# Residue by residue: a two-helix minibinder on an ArpU family transcriptional regulator

The surface that the binder covers is built mostly from target helices. One stretch runs from Phe29 through Val33, Ala36, Ala37 and Leu40 to Ser44. It is largely greasy, with small alanines in the middle and Lys34 and Asp41 adding charge. A second stretch carries Glu76, Ala79, Val80 and Tyr83, so an acidic residue sits beside a hydrophobic and aromatic patch. Lys146 adds a positive charge at the edge.

The target is an ArpU family transcriptional regulator, and the sequence used may be one domain of it. All structures and binding effects described here come from computation; none has been measured in a laboratory.

Target sequence: MEQKNTDLGLDIDMDKTSGRVIGFLKYTFPGYVKGAALSLDDLSSQPFTGMPASHSATNSQERKLEKAWEKVERNELRAVTVYQTILLCQKSPTYPYQQILLNKFVKKMPDWKIQPIVGYSNSQYYSKRKAALCEFAELLNSKKAKNGCLDIPDLIIKKEEEKPKENAPEKSKSYDYRTVSGHLSD

The binder is a 67-residue minibinder. Its first helix lies across both stretches: Phe10, Ala11 and Ile14 meet target Tyr83, Val15 meets Ala79 and Val80, and Met18 meets Phe29 and Val33. Its second helix uses Ile47 and Ile51 against Leu40, Lys43 against Asp41, and Arg54 against Glu76.

Starting design: QKEEEKEELFARFIVLSMIYQELQDQVEKAKKKGKKGKKEVKKLKKILKIIEARIISSIKIIKEEQQ

Modelled complex:
Amino acid sequence: MEQKNTDLGLDIDMDKTSGRVIGFLKYTFPGYVKGAALSLDDLSSQPFTGMPASHSATNSQERKLEKAWEKVERNELRAVTVYQTILLCQKSPTYPYQQILLNKFVKKMPDWKIQPIVGYSNSQYYSKRKAALCEFAELLNSKKAKNGCLDIPDLIIKKEEEKPKENAPEKSKSYDYRTVSGHLSD
Amino acid sequence: QKEEEKEELFARFIVLSMIYQELQDQVEKAKKKGKKGKKEVKKLKKILKIIEARIISSIKIIKEEQQ
Repeated sequence: MEQKNTDLGLDIDMDKTSGRVIGFLKYTFPGYVKGAALSLDDLSSQPFTGMPASHSATNSQERKLEKAWEKVERNELRAVTVYQTILLCQKSPTYPYQQILLNKFVKKMPDWKIQPIVGYSNSQYYSKRKAALCEFAELLNSKKAKNGCLDIPDLIIKKEEEKPKENAPEKSKSYDYRTVSGHLSD
Repeated sequence: QKEEEKEELFARFIVLSMIYQELQDQVEKAKKKGKKGKKEVKKLKKILKIIEARIISSIKIIKEEQQ
């Protein structure tokens, strides 16, 4: 139990949070990159020059091109935001979190190759990777707000150790799906 | 401020490189289709030239920020 009596109810569930971050970095982040690439392919498939039929800036083909570029830009901004968040993580011999995340999720190295690079034993490595993933989740909230990418999800899951003891019990009360992740607004 | 702008420019360059690599992977997949993939390869290479130009522009902007 931590000695931080001022942070009751704000403790991060590191196991659940790191699991959510792994899924995000492994699947959602590459999805932003692929989404940008696919939107560019859509631009190339259409008469995006518009030269033969284009008479003015108001035709429907120009609106389609603008929307395609907006998708490209949005996915690029999301990917940039994720990459910038990785770069904000600690980068020191004691806390090589940025190095772990870059090697794991950008260079896609298996964990066993990263361990000797960062100089950790097997158990130390997985503990440090968990901490790196949680640091990423925390920094992502600030960075996505700064970049205007609020559609990037909140990855933090809070512990439930402060649940009111009222109404303990019942297996599903059919209330709102207040998951135990403390992110759920009421 | 200046450090934050450099990080953003660099991150944009890296992401463009990731998009470039994704398109290169698609080119390789299309090449494995043989003659059936030739049209797709040609289309993807046009897109690659567009991304390449954006990468070059990104590098130029990064160099100007170093002045």

Each mutant below is compared with the running best, which at first is this starting design.

1. The first mutant puts tyrosine in place of Glu8 and phenylalanine in place of Ile14, both on the first helix. Glu8 only grazes target Gln84, while Ile14 rests against Tyr83. Computed binding goes down, so the starting design remains the running best. Tyr8 now reaches target Leu77 and Val80, and Phe14 keeps Tyr83. The contacts do not explain the drop, since both new side chains find partners.

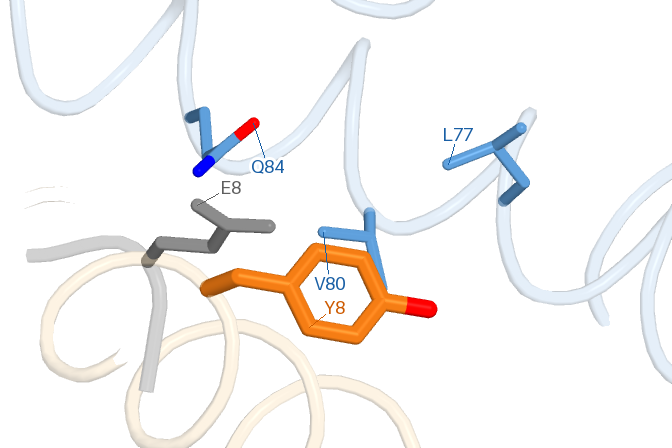
Tyrosine in place of Glu8, near target Leu77, Val80 and Gln84; the old side chain is gray, the new one orange and the target's residues blue. Dashes in these pictures mark polar contacts in a single prediction; the description keeps to bonds found in a majority of the models.

2. Next come arginine in place of Leu16 and methionine in place of Ile19, in the middle of the first helix. Leu16 has only a marginal touch on target Glu76; Ile19 lies against Ala36, Ala37 and Glu76. This pair is favored by the calculation, and both substitutions are carried forward in a new running best. Arg16 forms a salt bridge with Glu76, and Met19 covers Val33, Ala36 and Ala37. Placing a positive charge beside an acid probably helps, though the two substitutions are not tested apart.

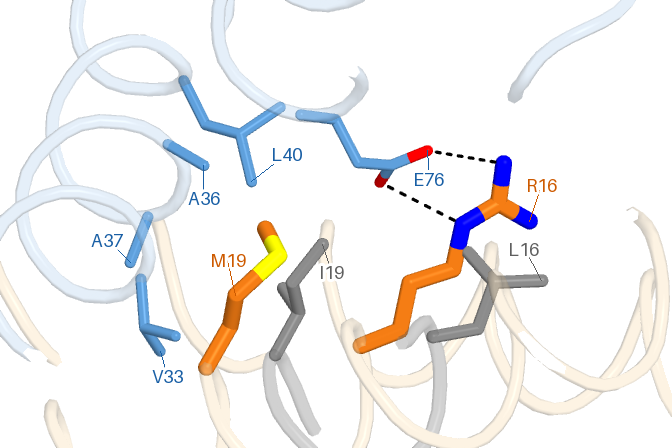
Arginine in place of Leu16 and methionine in place of Ile19, with target Val33, Ala36, Ala37, Leu40 and Glu76.

3. This mutant has tryptophan in place of both Leu23, on the first helix, and Ile47, on the second. Leu23 sits on target Ala37, and Ile47 on Leu40 and Asp41. The pair is strongly disfavored by the calculation, and the running best stands. Trp23 still meets Ala37, while Trp47 meets Leu40, Leu43 and Ser44 but leaves Asp41. Binder Lys43 also loses its salt bridge with Asp41. Two such bulky rings may simply be too large for this closely packed region.

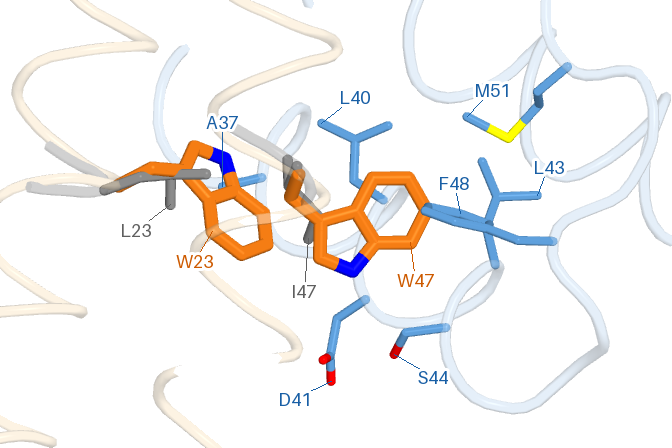
Tryptophan in place of Leu23 and Ile47, with the old binder laid onto the new pose, near target Ala37, Leu40, Asp41, Leu43, Ser44, Phe48 and Met51.

4. Here histidine stands in place of Ala11 and valine in place of Ile50. Ala11 touches target Tyr83; Ile50, on the second helix, touches Leu40, Leu43 and Ser44. Computed binding is essentially unchanged, and neither substitution is kept. His11 gains Gln84, with a hydrogen bond, and Leu87, but Val50 retains only Leu40, and binder Glu4 loses its salt bridge with Lys146. Added polar contact may be offset by the smaller hydrophobic side chain.

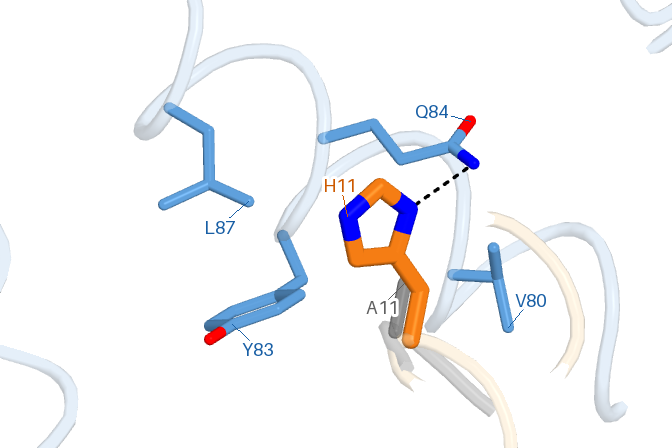
Histidine in place of Ala11, near target Val80, Tyr83, Gln84 and Leu87.

5. Two modest trims follow: aspartate in place of Glu4 and valine in place of Ile14. Glu4 forms a salt bridge with target Lys146 near the start of the binder, and Ile14 leans on Tyr83. The calculation registers no real difference, so the running best is retained. Asp4, one carbon shorter, has no lasting partner on the target, whereas Val14 keeps Tyr83. The pairing with Lys146 therefore seems to contribute little to the prediction.

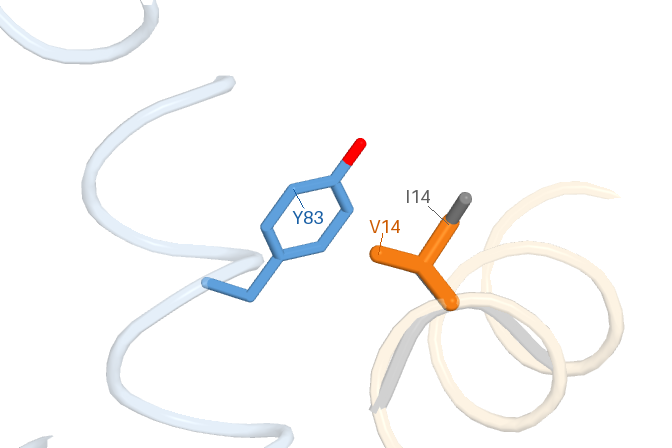
Valine in place of Ile14, beside target Tyr83.

6. This mutant carries methionine in place of Gln26, late in the first helix, and arginine in place of Lys46, on the second. Gln26 makes slight contact with target Lys34 and Leu38; Lys46 makes slight contact with Ser44. The pair is expected to enhance affinity, and both substitutions enter a new running best. Met26 settles against Lys34 and Leu38, while Arg46 touches Ser44 no more than lysine did. Elsewhere, binder Glu22 now forms a salt bridge with target Lys108. A greasy side chain beside Leu38 is a likely benefit, though arginine's share is unknown.

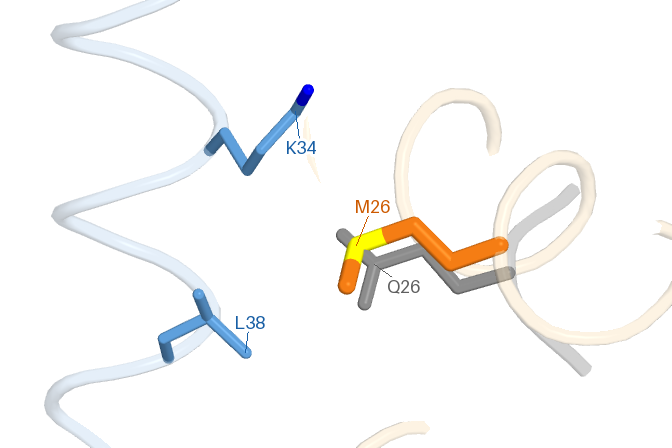
Methionine in place of Gln26, near target Lys34 and Leu38.

7. Histidine now takes the place of Glu22, and methionine that of Lys43. Glu22 packs against target Val33 and pairs with Lys108, while Lys43 lies along Asp41. Computed binding goes down sharply, and the running best is unchanged. His22 turns to Lys34 and has no salt bridge with Lys108; Met43 still touches Asp41. Giving up a negative charge near two target lysines may be costly, but this pair alone cannot show which substitution matters.

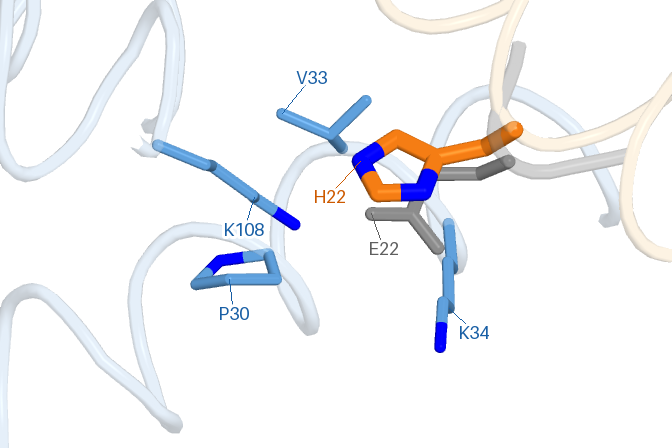
Histidine in place of Glu22, near target Pro30, Val33, Lys34 and Lys108.

8. Methionine again replaces Lys43, this time with lysine in place of Ser17. Ser17 has no steady contact with the target, and Lys43 touches Asp41. Predicted affinity stays about level, and the running best stays too. Lys17 also finds no target partner, and Met43 keeps its contact with Asp41. Losing the charge at position 43 appears tolerable in this setting, perhaps because the side chain still covers Asp41.

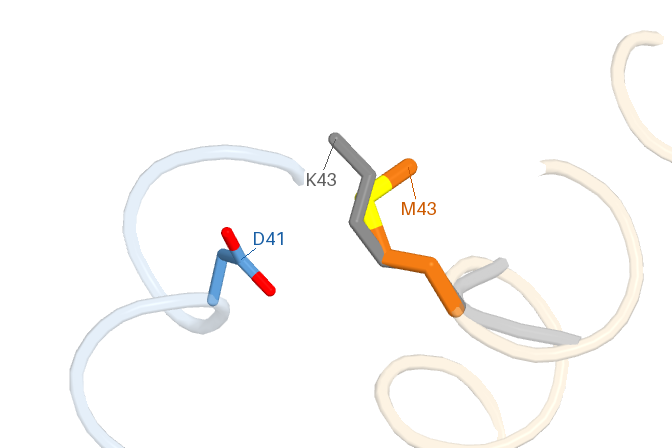
Methionine in place of Lys43, beside target Asp41.

9. Isoleucine in place of Val15 is joined by histidine in place of Glu22. Val15 packs against target Ala79 and Val80; Glu22 has Val33 and its salt bridge with Lys108. The combination is disfavored by the calculation and is not adopted. Ile15 extends its contacts to Phe29 and Tyr83, yet His22 again shifts to Lys34 without the salt bridge. The lost negative charge is the more plausible cause, since Ile15 only adds greasy contact.

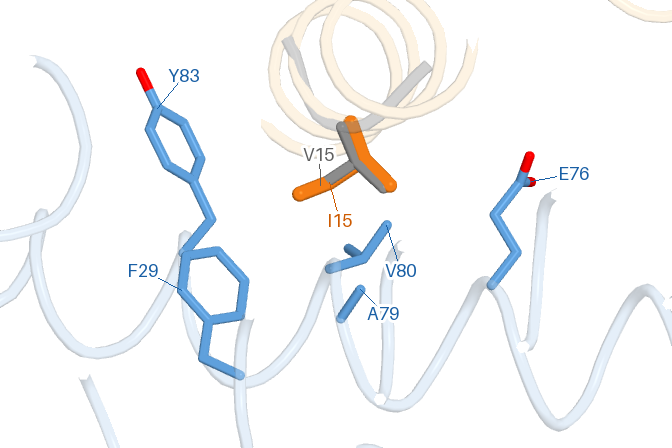
Isoleucine in place of Val15, near target Phe29, Glu76, Ala79, Val80 and Tyr83.

10. The same isoleucine in place of Val15 now comes with methionine in place of Ile50. Val15 touches target Ala79 and Val80, and Ile50 touches Leu40 and Ser44. Computed binding holds steady, leaving the running best in place. Ile15 again adds Phe29 and Tyr83, and Met50 adds Leu43. These are exchanges of one hydrophobic side chain for another, which may be why so little changes.

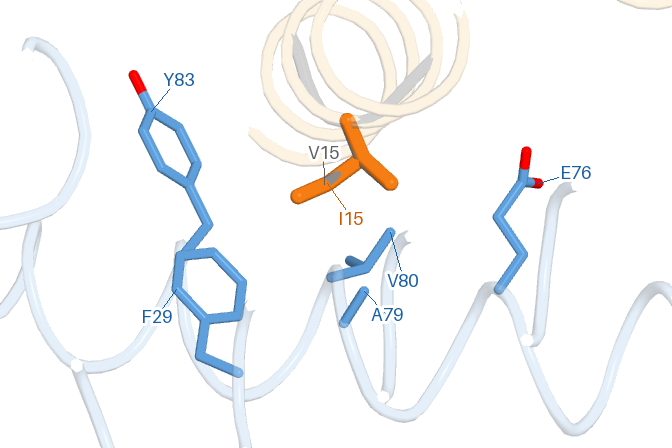
Isoleucine in place of Val15, paired here with a substitution at Ile50, near target Phe29, Glu76, Ala79, Val80 and Tyr83.

11. Valine in place of Ile14 is combined with histidine in place of Glu22. Ile14 rests on target Tyr83, and Glu22 serves Val33 and Lys108 as before. The mutant is expected to reduce affinity, so the running best is kept. Val14 holds on to Tyr83, but His22 once more contacts Lys34 and drops the salt bridge. Valine at 14 came without a penalty in an earlier background, which again points toward the missing acid at 22.

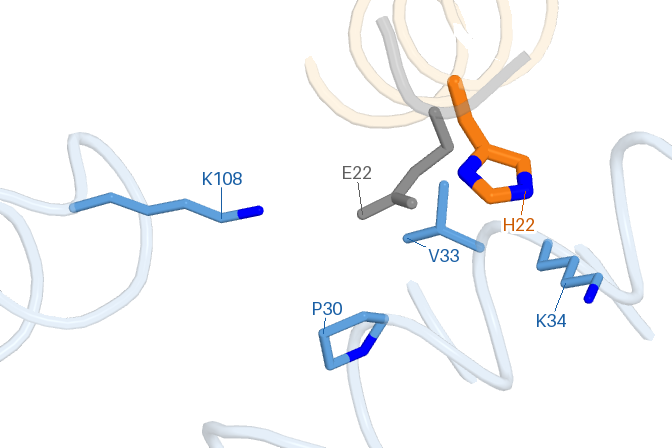
Histidine in place of Glu22, paired here with a substitution at Ile14, near target Pro30, Val33, Lys34 and Lys108.

12. Aspartate in place of Glu8 accompanies methionine in place of Lys43. Glu8 barely meets target Gln84; Lys43 lies on Asp41. Computed binding goes down, and neither substitution is retained. Asp8 gains a hydrogen bond with Gln84, Met43 keeps Asp41, and binder Ile51 loses Ala37. The contacts leave this result largely unexplained, especially as Met43 was tolerated alongside Lys17.

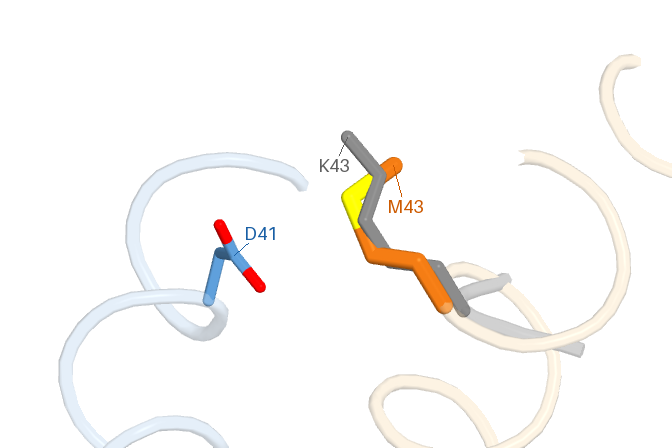
Methionine in place of Lys43, paired here with a substitution at Glu8, beside target Asp41.

13. This mutant has leucine in place of Arg12 and tryptophan in place of Ile14. Arg12 forms salt bridges with target Glu73 and Glu76 and packs on Val80, while Ile14 meets Tyr83. The calculation disfavors the pair, and the running best survives. Leu12 hardly touches Glu76 or Val80, and Trp14 stays on Tyr83. A neutral leucine cannot pair with the two acids, a probable contributor to the loss.

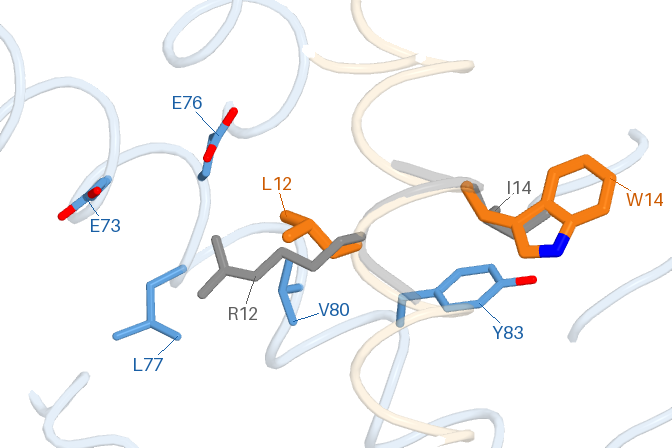
Leucine in place of Arg12 and tryptophan in place of Ile14, near target Glu73, Glu76, Leu77, Val80 and Tyr83.

14. Lysine in place of Arg12 is tried with tyrosine in place of Glu22. Arg12 bridges target Glu73 and Glu76 and covers Val80; Glu22 contacts Val33 and bridges Lys108. Predicted affinity falls, so nothing is carried forward. Lys12 keeps its charge but only brushes Val80, with neither salt bridge modelled, and Tyr22 packs on Lys34 and Ala37. Lost charge pairing at both positions is a reasonable explanation, though their shares cannot be separated.

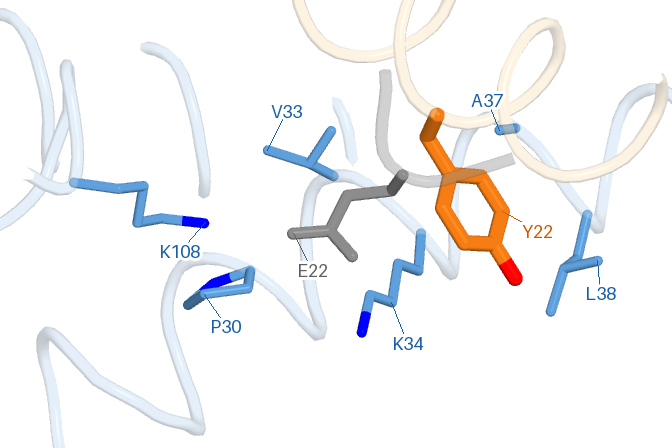
Tyrosine in place of Glu22, near target Pro30, Val33, Lys34, Ala37, Leu38 and Lys108.

15. Leucine replaces Val15, and tyrosine replaces Met26. Val15 sits on target Ala79 and Val80, and Met26 on Lys34 and Leu38. Computed binding drops by a large margin, and the running best remains. Leu15 adds Val33 and Glu76 to its contacts, whereas Tyr26 hydrogen-bonds to Lys34 but no longer packs on Leu38. Losing that greasy contact may hurt, although Leu15 cannot be cleared of blame.

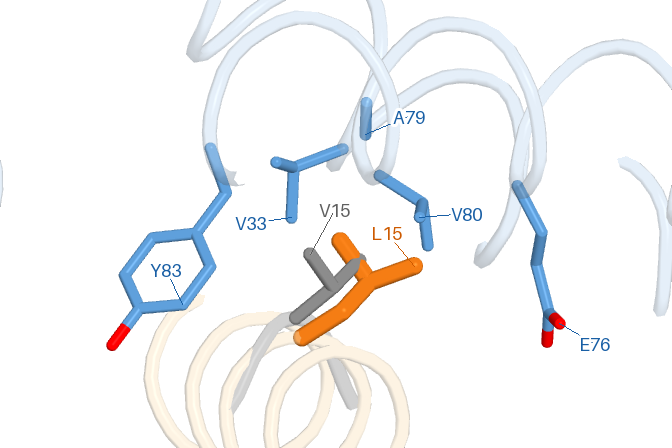
Leucine in place of Val15, near target Val33, Glu76, Ala79, Val80 and Tyr83.

16. Proline takes the place of Glu22, and glutamate that of Lys43. Glu22 packs on target Val33 and bridges Lys108; Lys43 contacts Asp41. The pair is heavily disfavored by the calculation and is set aside. Pro22 barely reaches Lys34, and Glu43 places a negative charge close to that of Asp41. Proline's tendency to disrupt helices and the repulsion between like charges could both contribute.

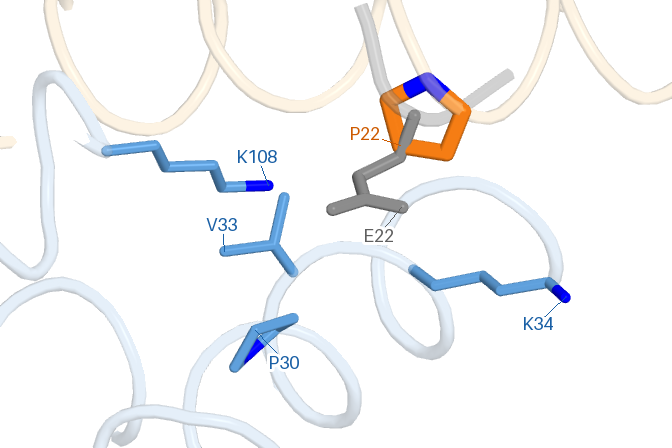
Proline in place of Glu22, near target Pro30, Val33, Lys34 and Lys108.

17. Isoleucine in place of Val15 returns, now with alanine in place of Lys36. Val15 touches target Ala79 and Val80, while Lys36 has no steady target contact. Computed binding barely moves, and the running best is not replaced. Ile15 again adds Phe29 and Tyr83, and Ala36 is as remote from the target as lysine was. The Glu22 salt bridge with Lys108 is missing from this model without a predicted penalty, so that bridge alone cannot account for the results at position 22.

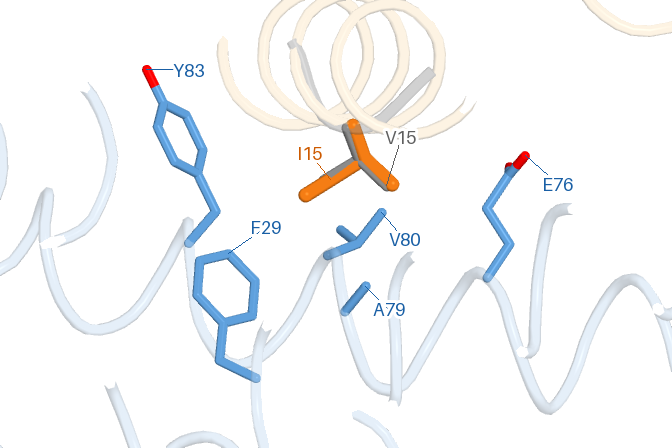
Isoleucine in place of Val15, paired here with a substitution at Lys36, near target Phe29, Glu76, Ala79, Val80 and Tyr83.

The overall best is the mutant from paragraph 6. It carries arginine at 16, methionine at 19, methionine at 26 and arginine at 46. Its computed binding is far better than that of the starting design, and its interface is predicted with confidence.

Final design: QKEEEKEELFARFIVRSMMYQELQDMVEKAKKKGKKGKKEVKKLKRILKIIEARIISSIKIIKEEQQ

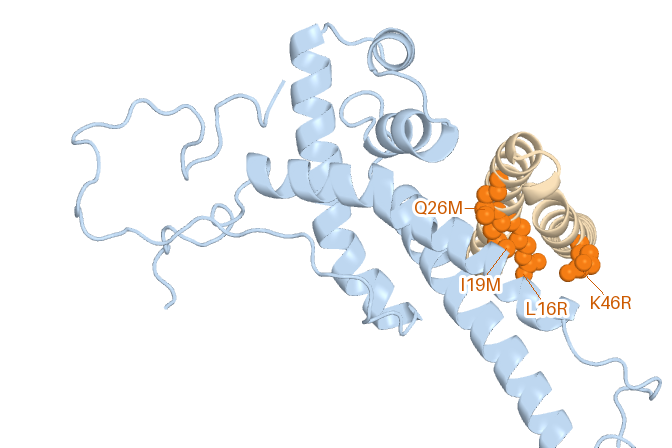
The whole final complex, with the target in pale blue, the binder in pale orange, and the side chains that differ from the start as orange spheres.

What does this target want from a binder? The predictions favor a first helix that is greasy along its center and charged at chosen points. Positions 14, 15, 18, 19, 23 and 26 face target Tyr83, the Ala79 and Val80 patch, and the run from Phe29 to Leu38. They call for hydrophobic side chains of moderate size. Isoleucine serves as well as valine at 15, and valine appears adequate at 14. Methionine at 19 and 26 belongs to the favored pairs, though neither was tested alone.

Opposite target Glu73 and Glu76, the predictions favor arginine at 12 and 16. Leucine and lysine at 12 both appear in weaker mutants, each alongside another substitution. At 22, glutamate is the safest choice near Lys34 and Lys108: histidine, tyrosine and proline all accompany losses, even though the salt bridge itself seems dispensable.

On the second helix, positions 47, 50 and 51 need hydrophobic side chains against Leu40, with some freedom at 50. Position 43 tolerates methionine in one pairing, but an acid beside Asp41 is a poor bet. The things to avoid are tryptophan at 23 and 47 together, proline within the first helix, and the loss of positive charge facing the target's glutamates. The salt bridge from position 4 to Lys146 looks optional.